Reshaping a nanobody against a bacterial PIN domain protein

The surface this nanobody covers on its target, a bacterial PIN domain-containing protein, is mostly helical, with a hydrophobic patch among acidic side chains. Every structure here is computed, and every verdict on binding is drawn from those models rather than from measurement.

Target sequence: MVYLIDTNIIIRFLIGDNDEHLALSSEYFRQIENGEIQAEILSEVLMEAYFVLTKFYKIDEAEVLQDLKAILCLEGVVNRDKAILIETLNIIEHKHIDFVDALICAKCRLQNYKKLSFDKDLDKC

Starting nanobody: QVQLVETGGGLVQPGGSLRLSCTASGFTLDLFYMNWVRQAPGKGLEWLSGIRGPRGDTYYADSVKGRFTISRDNAKNTLYLQMNSLQPDDTAVYFCARRFRLLPGGELDYWGQGTQVTVSS

Predicted starting complex, target first:
């Protein structure tokens, strides 16, 4: 059985502002890390978590990117697109472009997609 | 599956030096905040040092600043603590420990078994 992780599971775990939800999310991530359960993180959920943590909570981008990559790298995170998502976060870290543009670039790099865009600065696609 | 193993402890004379190693398995070390903590005989846990973030930013407790240096080798997935100018008060079991969460309230969630450092004449 593969579970889909809701954005709030990630937010409550990383922010820790609700003791009950922190306890539950911490247990879920422990089980995911040890491979006891399997989960997927939709690109939309990852994008929402990134936005909430950086724009609403005002957390430093580099710190948010590190924690999101750590979550994606857990053994029980079984996304078929895991490499795309990790590459998306790496592109944001190095090029300081928004999530959607970075995701497009990651797919172009790793899956041989071609890009239609008015943005001339996305030359890494 | 997560495992942390400390090595490098031992007996050293006052003023001496030791280098502790902590080998991590089951996770990528540079994606987490890694820490050294010690426990002297009959005392509580004392946080000593941490290294975090993609740039490897380092932090030290006042009690060890200038004497201890934390570092990591990402290719070997190994954390280090270089300890210089050791004194009898540094006698303790030394642990490496991992912190997963970004923000305050995050606890050290995985610990090694520890390595004994004894500073004695």
């Amino acid at each position: 059985m593969v579970y889909l992780i809701d954005t709030n599971i990630i937010i409550r775990f990383l922010i820790g502002d609700n003791d009950e939800h922190l306890a539950l999310s911490s247990e879920y991530f422990r089980q995911i890390e040890n491979g006891e359960i399997q989960a997927e993180i939709l690109s939309e959920v990852l994008m929402e978590a990134y936005f909430v943590l950086t724009k609403f909570y005002k957390i430093d981008e580099a710190e948010v990117l590190q924690d999101l990559k750590a979550i994606l790298c857990l053994e029980g995170v079984v996304n078929r697109d895991k490499a795309i998502l990790i590459e998306t976060l790496n592109i944001i870290e190095h090029k300081h472009i928004d999530f959607v543009d970075a995701l497009i670039c990651a797919k172009c790099r790793l899956q041989n997609y071609k890009k239609l865009s008015f943005d001339k600065d996305l030359d890494k696609c | 599956q997560v495992q942390l193993v400390e090595t490098g402890g031992g007996l050293v004379q006052p003023g001496g030096s030791l280098r502790l190693s902590c080998t991590a398995s089951g996770f990528t070390l540079d994606l987490f905040y890694m820490n050294w903590v010690r426990q002297a005989p009959g005392k509580g846990l004392e946080w000593l040092s941490g290294i975090r973030g993609p740039r490897g930013d380092t932090y030290y407790a006042d009690s060890v600043k200038g004497r201890f240096t934390i570092s990591r080798d990402n290719a070997k997935n190994t954390l280090y603590l270089q300890m210089n100018s050791l004194q009898p008060d540094d006698t303790a079991v030394y642990f490496c420990a991992r912190r997963f969460r970004l923000l305050p309230g995050g606890e050290l969630d995985y610990w090694g078994q520890g390595t004994q450092v004894t500073v004695s004449s």

Residues are numbered sequentially along each chain, not by an antibody scheme. Each step mutates the baseline, the best design so far, and mutations carry forward only when they yield a new baseline.

What does F27H do in the binder's CDR1 loop, where Phe27 only grazes the target's Glu33? The design ranks lower, and the model cannot place it reliably. So faint a contact explains little, but the phenyl ring may support the loop.

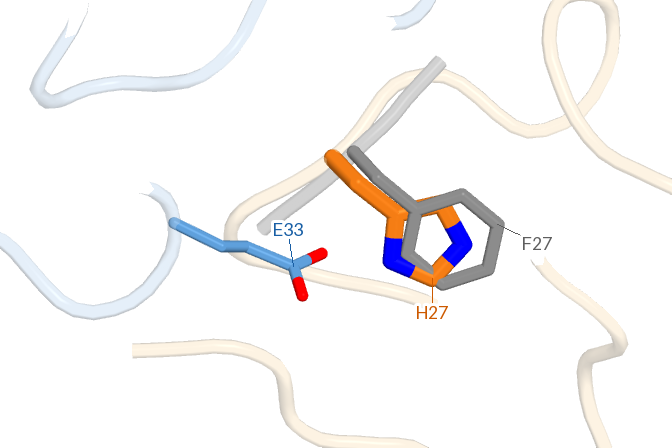
F27H, with the old side chain gray, the new one orange and the target's Glu33 blue. Only one of the repeated predictions is pictured each time, with dashes for its possible hydrogen bonds; the text goes by what most predictions agree on, which may be fewer bonds.

Can R98K stand in for CDR3's Arg98, which forms a salt bridge with the target's Glu33? Predicted affinity falls, and the pose is uncertain. Lysine keeps the charge, so arginine's reach or hydrogen-bonding geometry probably matters.

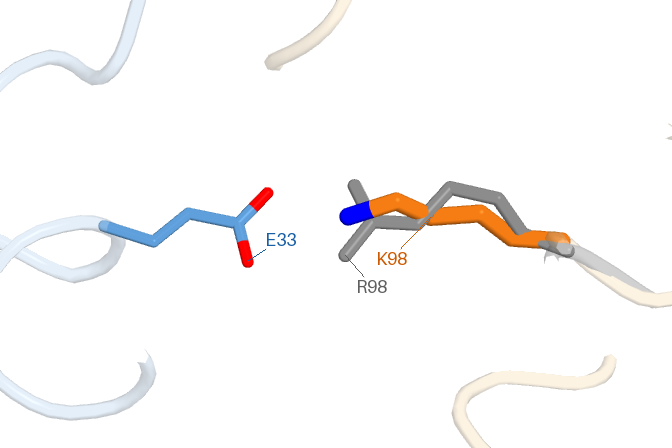
R98K laid onto the earlier pose, beside the target's Glu33.

How does P54Y/F100S/L102I/L103W fare? On the target, the binder's Pro54 brushes Gln66 and Glu93, while its three CDR3 residues cover Phe13, Ile15, Ile59, Glu63, Asp67, Ala70 and Ile71. Predicted binding is reduced, with no dependable pose. Losing the Phe100 ring is a plausible cause, though not isolated here.

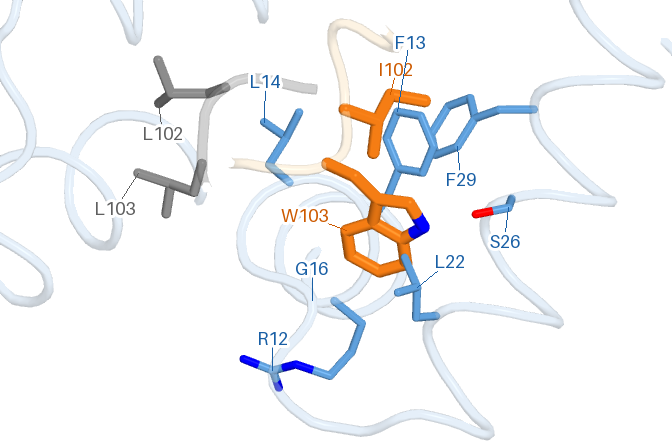
L103W and L102I laid onto the earlier pose, near the target's Phe13, Leu14 and Leu22.

What follows from G26H/D30E/R52W/G105R? The binder's Arg52 forms a salt bridge with target Glu63, Asp30 skims target Gln66, and neither glycine holds a contact. The design ranks higher and becomes the baseline. His26 packs against and hydrogen-bonds to target Glu75, Glu30 still skims Gln66, and Arg105 brushes target Gly16 and Asp19. Trp52 has no stable partner, but the binder's Pro54 settles against target Ala62, Glu63 and Gln66. These gains may outweigh the lost salt bridge, although no single mutation can be credited.

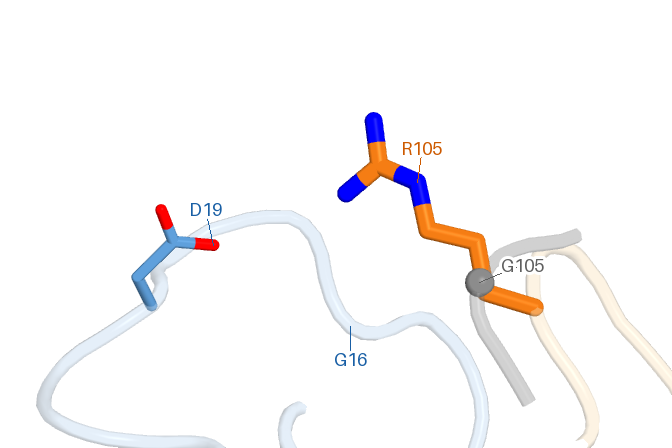
G105R near the target's Gly16 and Asp19.

Where does F27L/Y33F/P104M/R105H lead? Pro104 has no lasting contact, and the others meet the target lightly: Phe27 at Glu33, Tyr33 at Glu63, Gln66 and Asp67, and Arg105 at Gly16 and Asp19. Predicted affinity falls sharply, and no clear pose emerges. These residues may help shape the loops, but their effects cannot be separated.

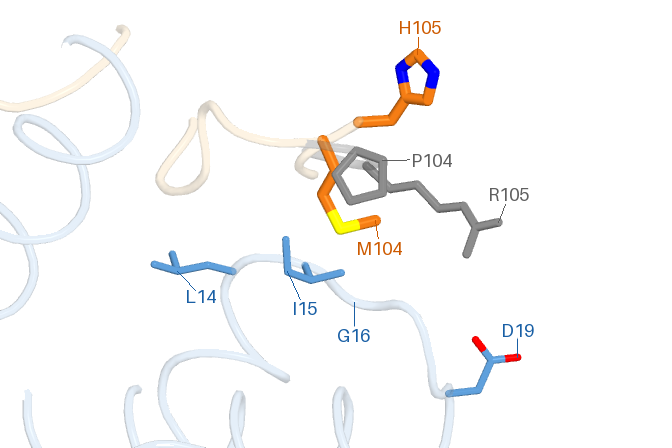
P104M and R105H with the target's Leu14, Ile15, Gly16 and Asp19.

What happens when F100V shrinks the CDR3 residue lying against the target's Phe13, Ala70, Ile71 and Leu74? By the model, the design is far less likely to bind, and its placement is unreliable. Valine is hydrophobic but probably too small to span this patch.

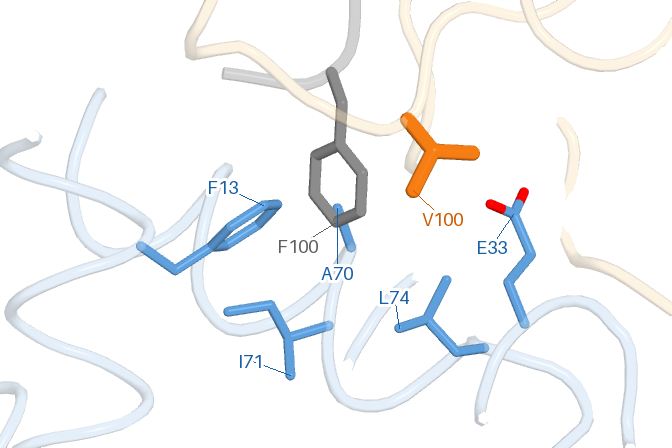
F100V among the target's Phe13, Ala70, Ile71 and Leu74.

Does L108F matter, given that CDR3's Leu108 makes no consistent target contact? The modelled interface improves, and the mutation is kept. Phe108 also stays off the target, but the binder's Trp52 now rests against target Ala62, Glu63 and Gln66. Meanwhile binder Pro54 leaves Ala62 and Glu63, and binder Leu31 loses its backbone hydrogen bond to Gln66. The benefit seems indirect, perhaps through loop positioning.

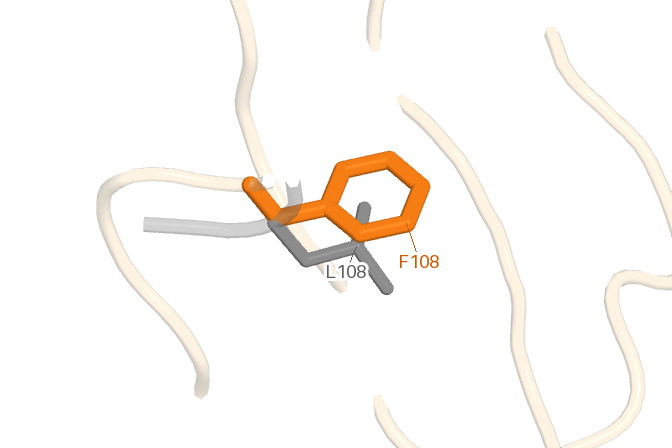
L108F, with no target residue near enough to draw.

What comes of R101P, when Arg101 forms a salt bridge with target Glu63 and a backbone hydrogen bond with target Asp67? The modelled interface deteriorates greatly. Pro101 lies against target Gln66 and Asp67, and despite some gains elsewhere, the binder's Trp52 loses its packing. Proline has neither a charge nor a backbone NH, which likely makes it a poor partner for these acids.

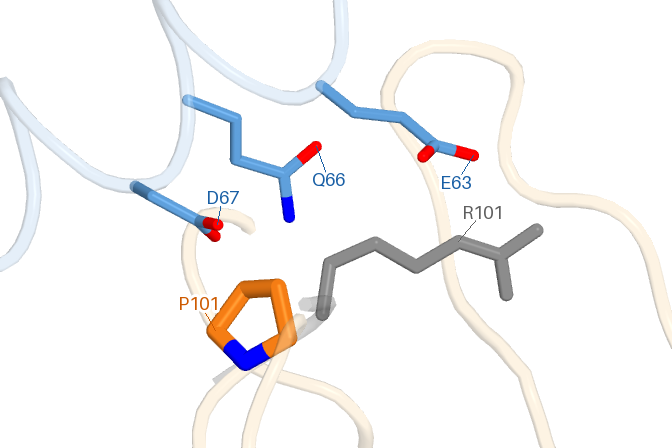
R101P with the target's Glu63, Gln66 and Asp67.

How about E30H/P54L/R98Y/L103H? The backbone of Glu30 bonds to target Gln66 and Arg98 pairs with target Glu33, while Pro54 and Leu103 make only glancing contacts. The design ranks far lower, without a trustworthy pose. Removing the salt bridge is a reasonable suspect, given R98K, but the other mutations may contribute.

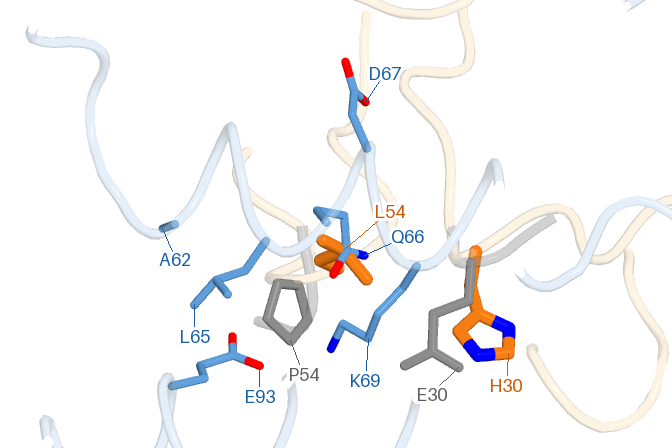
P54L and E30H laid onto the earlier pose, near the target's Gln66, Lys69 and Glu93.

What difference does a hydroxyl make in F27Y, where Phe27 still just reaches target Glu33? Predicted binding is greatly reduced, and the pose is unresolved. The contacts do not explain this, but as histidine also ranks lower, the loop may need a wholly nonpolar ring.

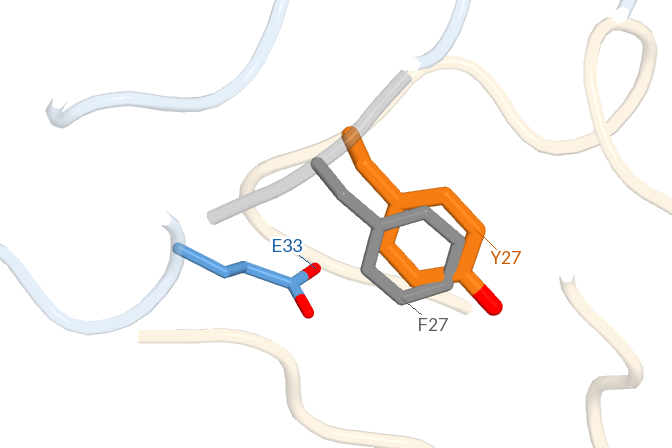
F27Y beside the target's Glu33.

And R55G, which removes a CDR2 side chain with no regular target partner? Predicted affinity rises, so Gly55 joins the baseline. It makes no stable contact either, leaving the reason open; glycine may ease the loop's turn.

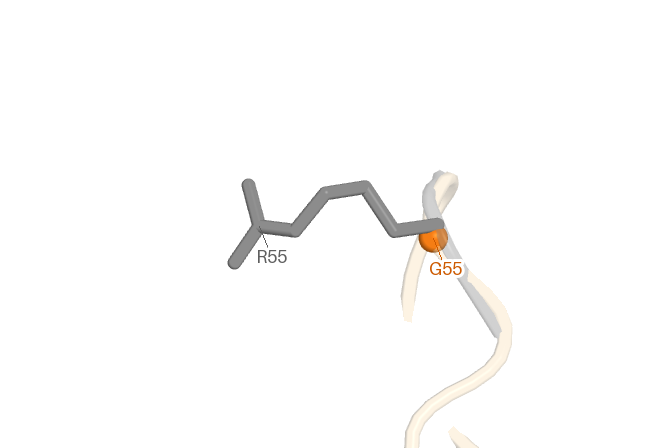
R55G, with no target residue close enough to show.

What does P54S do next door, where Pro54 leans on target Gln66? Predicted binding is essentially unchanged, and the baseline keeps proline. Ser54 lightly meets target Gln66 and Glu93, suggesting that proline's ring is dispensable.

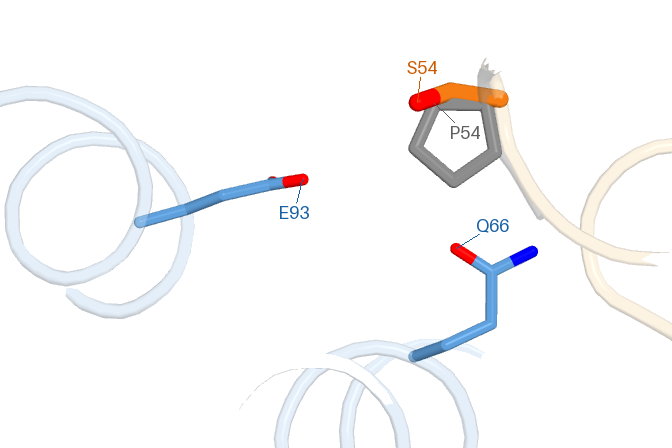
P54S with the target's Gln66 and Glu93.

How does L31H play out in CDR1, where Leu31 nestles against the target's Lys69, Ala70 and Cys73? It ranks far lower. His31 retains only Cys73. Although the binder's Tyr33 and Phe100 gain contacts, its His26 loses the hydrogen bond to target Glu75 and its Trp52 loses some packing. A flat, polar ring probably fits this spot less well than leucine.

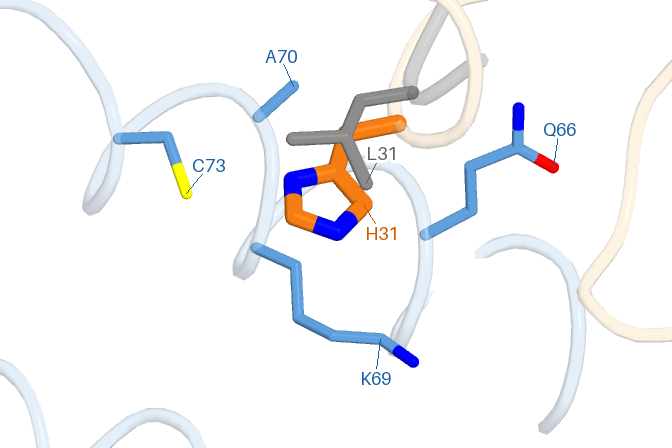
L31H with the target's Gln66, Lys69, Ala70 and Cys73.

What is the effect of L103S, when Leu103 only skirts the target's Phe13, Leu14 and Leu22? Predicted binding is improved, making this the baseline. Ser103 holds no contact, but the binder's Pro104 now meets target Leu22 and its Val2 gains a backbone hydrogen bond to target Asn34. Binder Leu102 lets go of target Glu63 and Val64. A small side chain may let CDR3 settle more comfortably.

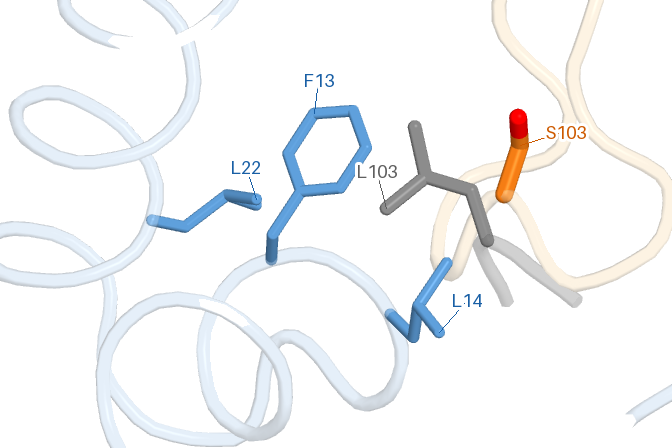
L103S near the target's Phe13, Leu14 and Leu22.

Does this acidic target accept F32R in place of a ring that sits against its Ala70? Predicted affinity falls steeply, and the model finds no convincing placement. The likely reason is that this particular spot is nonpolar, whatever the surrounding charge.

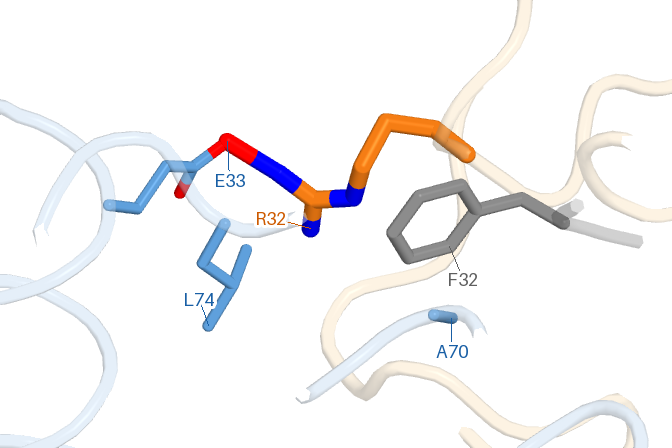
F32R with the target's Glu33, Ala70 and Leu74.

What about F100R, given that Phe100 now touches the target's Asp67 as well as Phe13, Ala70 and Ile71? The model makes binding far less likely and leaves the pose in doubt. Burying a charge in the hydrophobic patch probably costs more than pairing with Asp67 could repay.

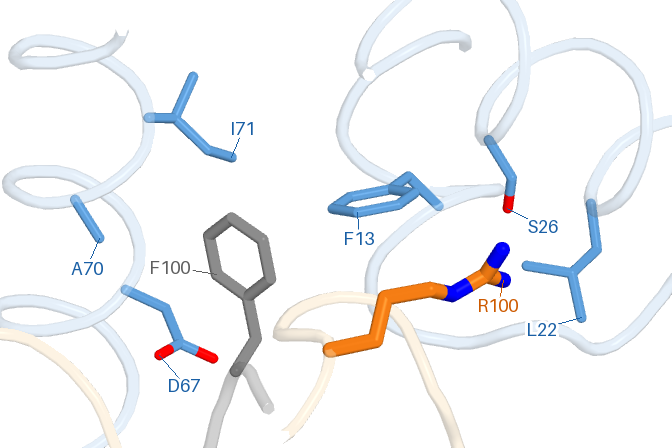
F100R laid onto the earlier pose, among the target's Phe13, Asp67, Ala70 and Ile71.

What results from L31G/P54N/F100M/L102R? Leu31 and Phe100 cover the patch around target Ala70, Leu102 contacts target Leu14, Ile59 and Asp67, and Pro54 grazes target Gln66 and Glu93. The design ranks far lower and cannot be placed with confidence. Replacing several hydrophobic anchors together likely removes too much packing.

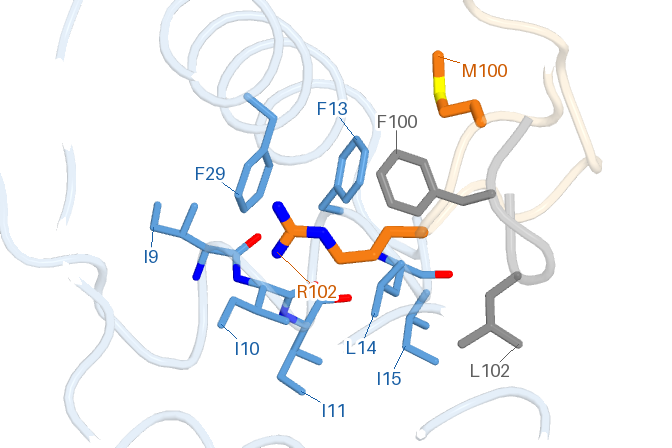
L102R and F100M laid onto the earlier pose, near the target's Phe13, Leu14 and Ile15.

How does E30D/W52S/P54Y/R99Q compare? Glu30 bonds through its backbone to target Gln66, Trp52 covers target Ala62, Glu63 and Gln66, Pro54 makes light contact, and Arg99 has no fixed partner. The modelled interface deteriorates severely. Tyr54 gains a backbone hydrogen bond to Gln66 and packs against target Glu93, but Asp30, Ser52 and Gln99 hold no contacts. The binder's His26 also loses target Glu75, and its Leu31 loses target Lys69, so the tyrosine's gains seem too small to compensate.

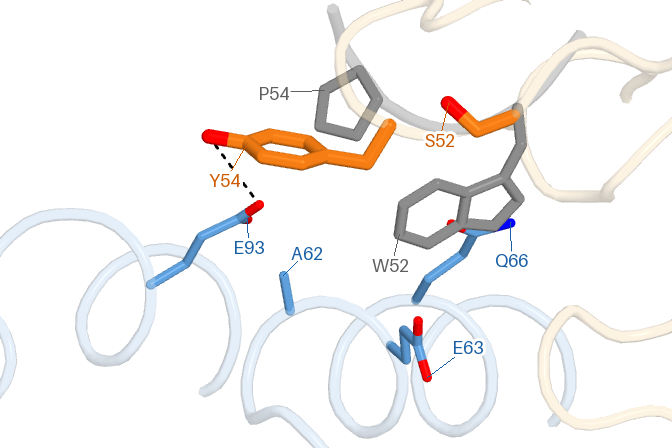
P54Y and W52S with the target's Ala62, Glu63, Gln66 and Glu93.

The best design overall carries G26H/D30E/R52W/R55G/L103S/G105R/L108F. It ranks far higher than the start, and its interface is predicted with confidence.

Final nanobody: QVQLVETGGGLVQPGGSLRLSCTASHFTLELFYMNWVRQAPGKGLEWLSGIWGPGGDTYYADSVKGRFTISRDNAKNTLYLQMNSLQPDDTAVYFCARRFRLSPRGEFDYWGQGTQVTVSS

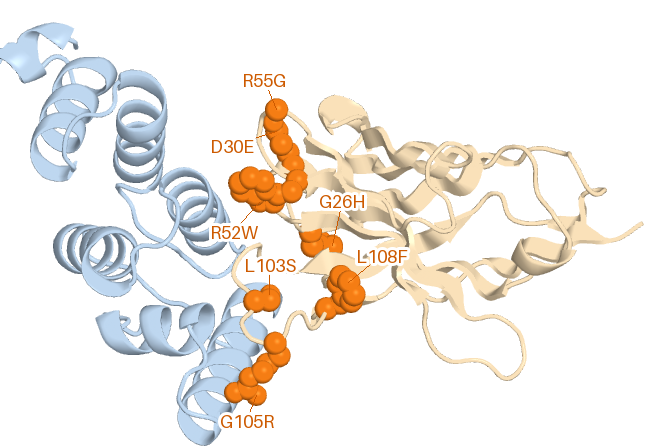
The final complex, with the target pale blue, the binder pale orange and the side chains that differ from the start as orange spheres.

The predictions favor a binder with a hydrophobic center: Phe100 over the target's Phe13, Ala70 and Ile71, with Leu31 and Phe32 also against Ala70. The binder's Leu102 extends this packing to target Leu14 and Ile59, though it is never mutated alone.

Around that center, they favor arginines facing the target's acids: Arg98 with Glu33, Arg101 with Glu63, and Arg105 with Asp19. The binder's His26 bonds to target Glu75 and its Trp52 lies along the helix bearing Gln66, although these two, like Arg105, are tested only in combination. Where direct contact is scant, the model prefers phenylalanine at binder positions 27 and 108 and small residues at 55 and 103.

The changes to avoid in the binder, by these predictions, are shrinking Phe100, putting polar or charged side chains at 27, 31, 32 or 100, placing proline at 101, and replacing Arg98, even with lysine.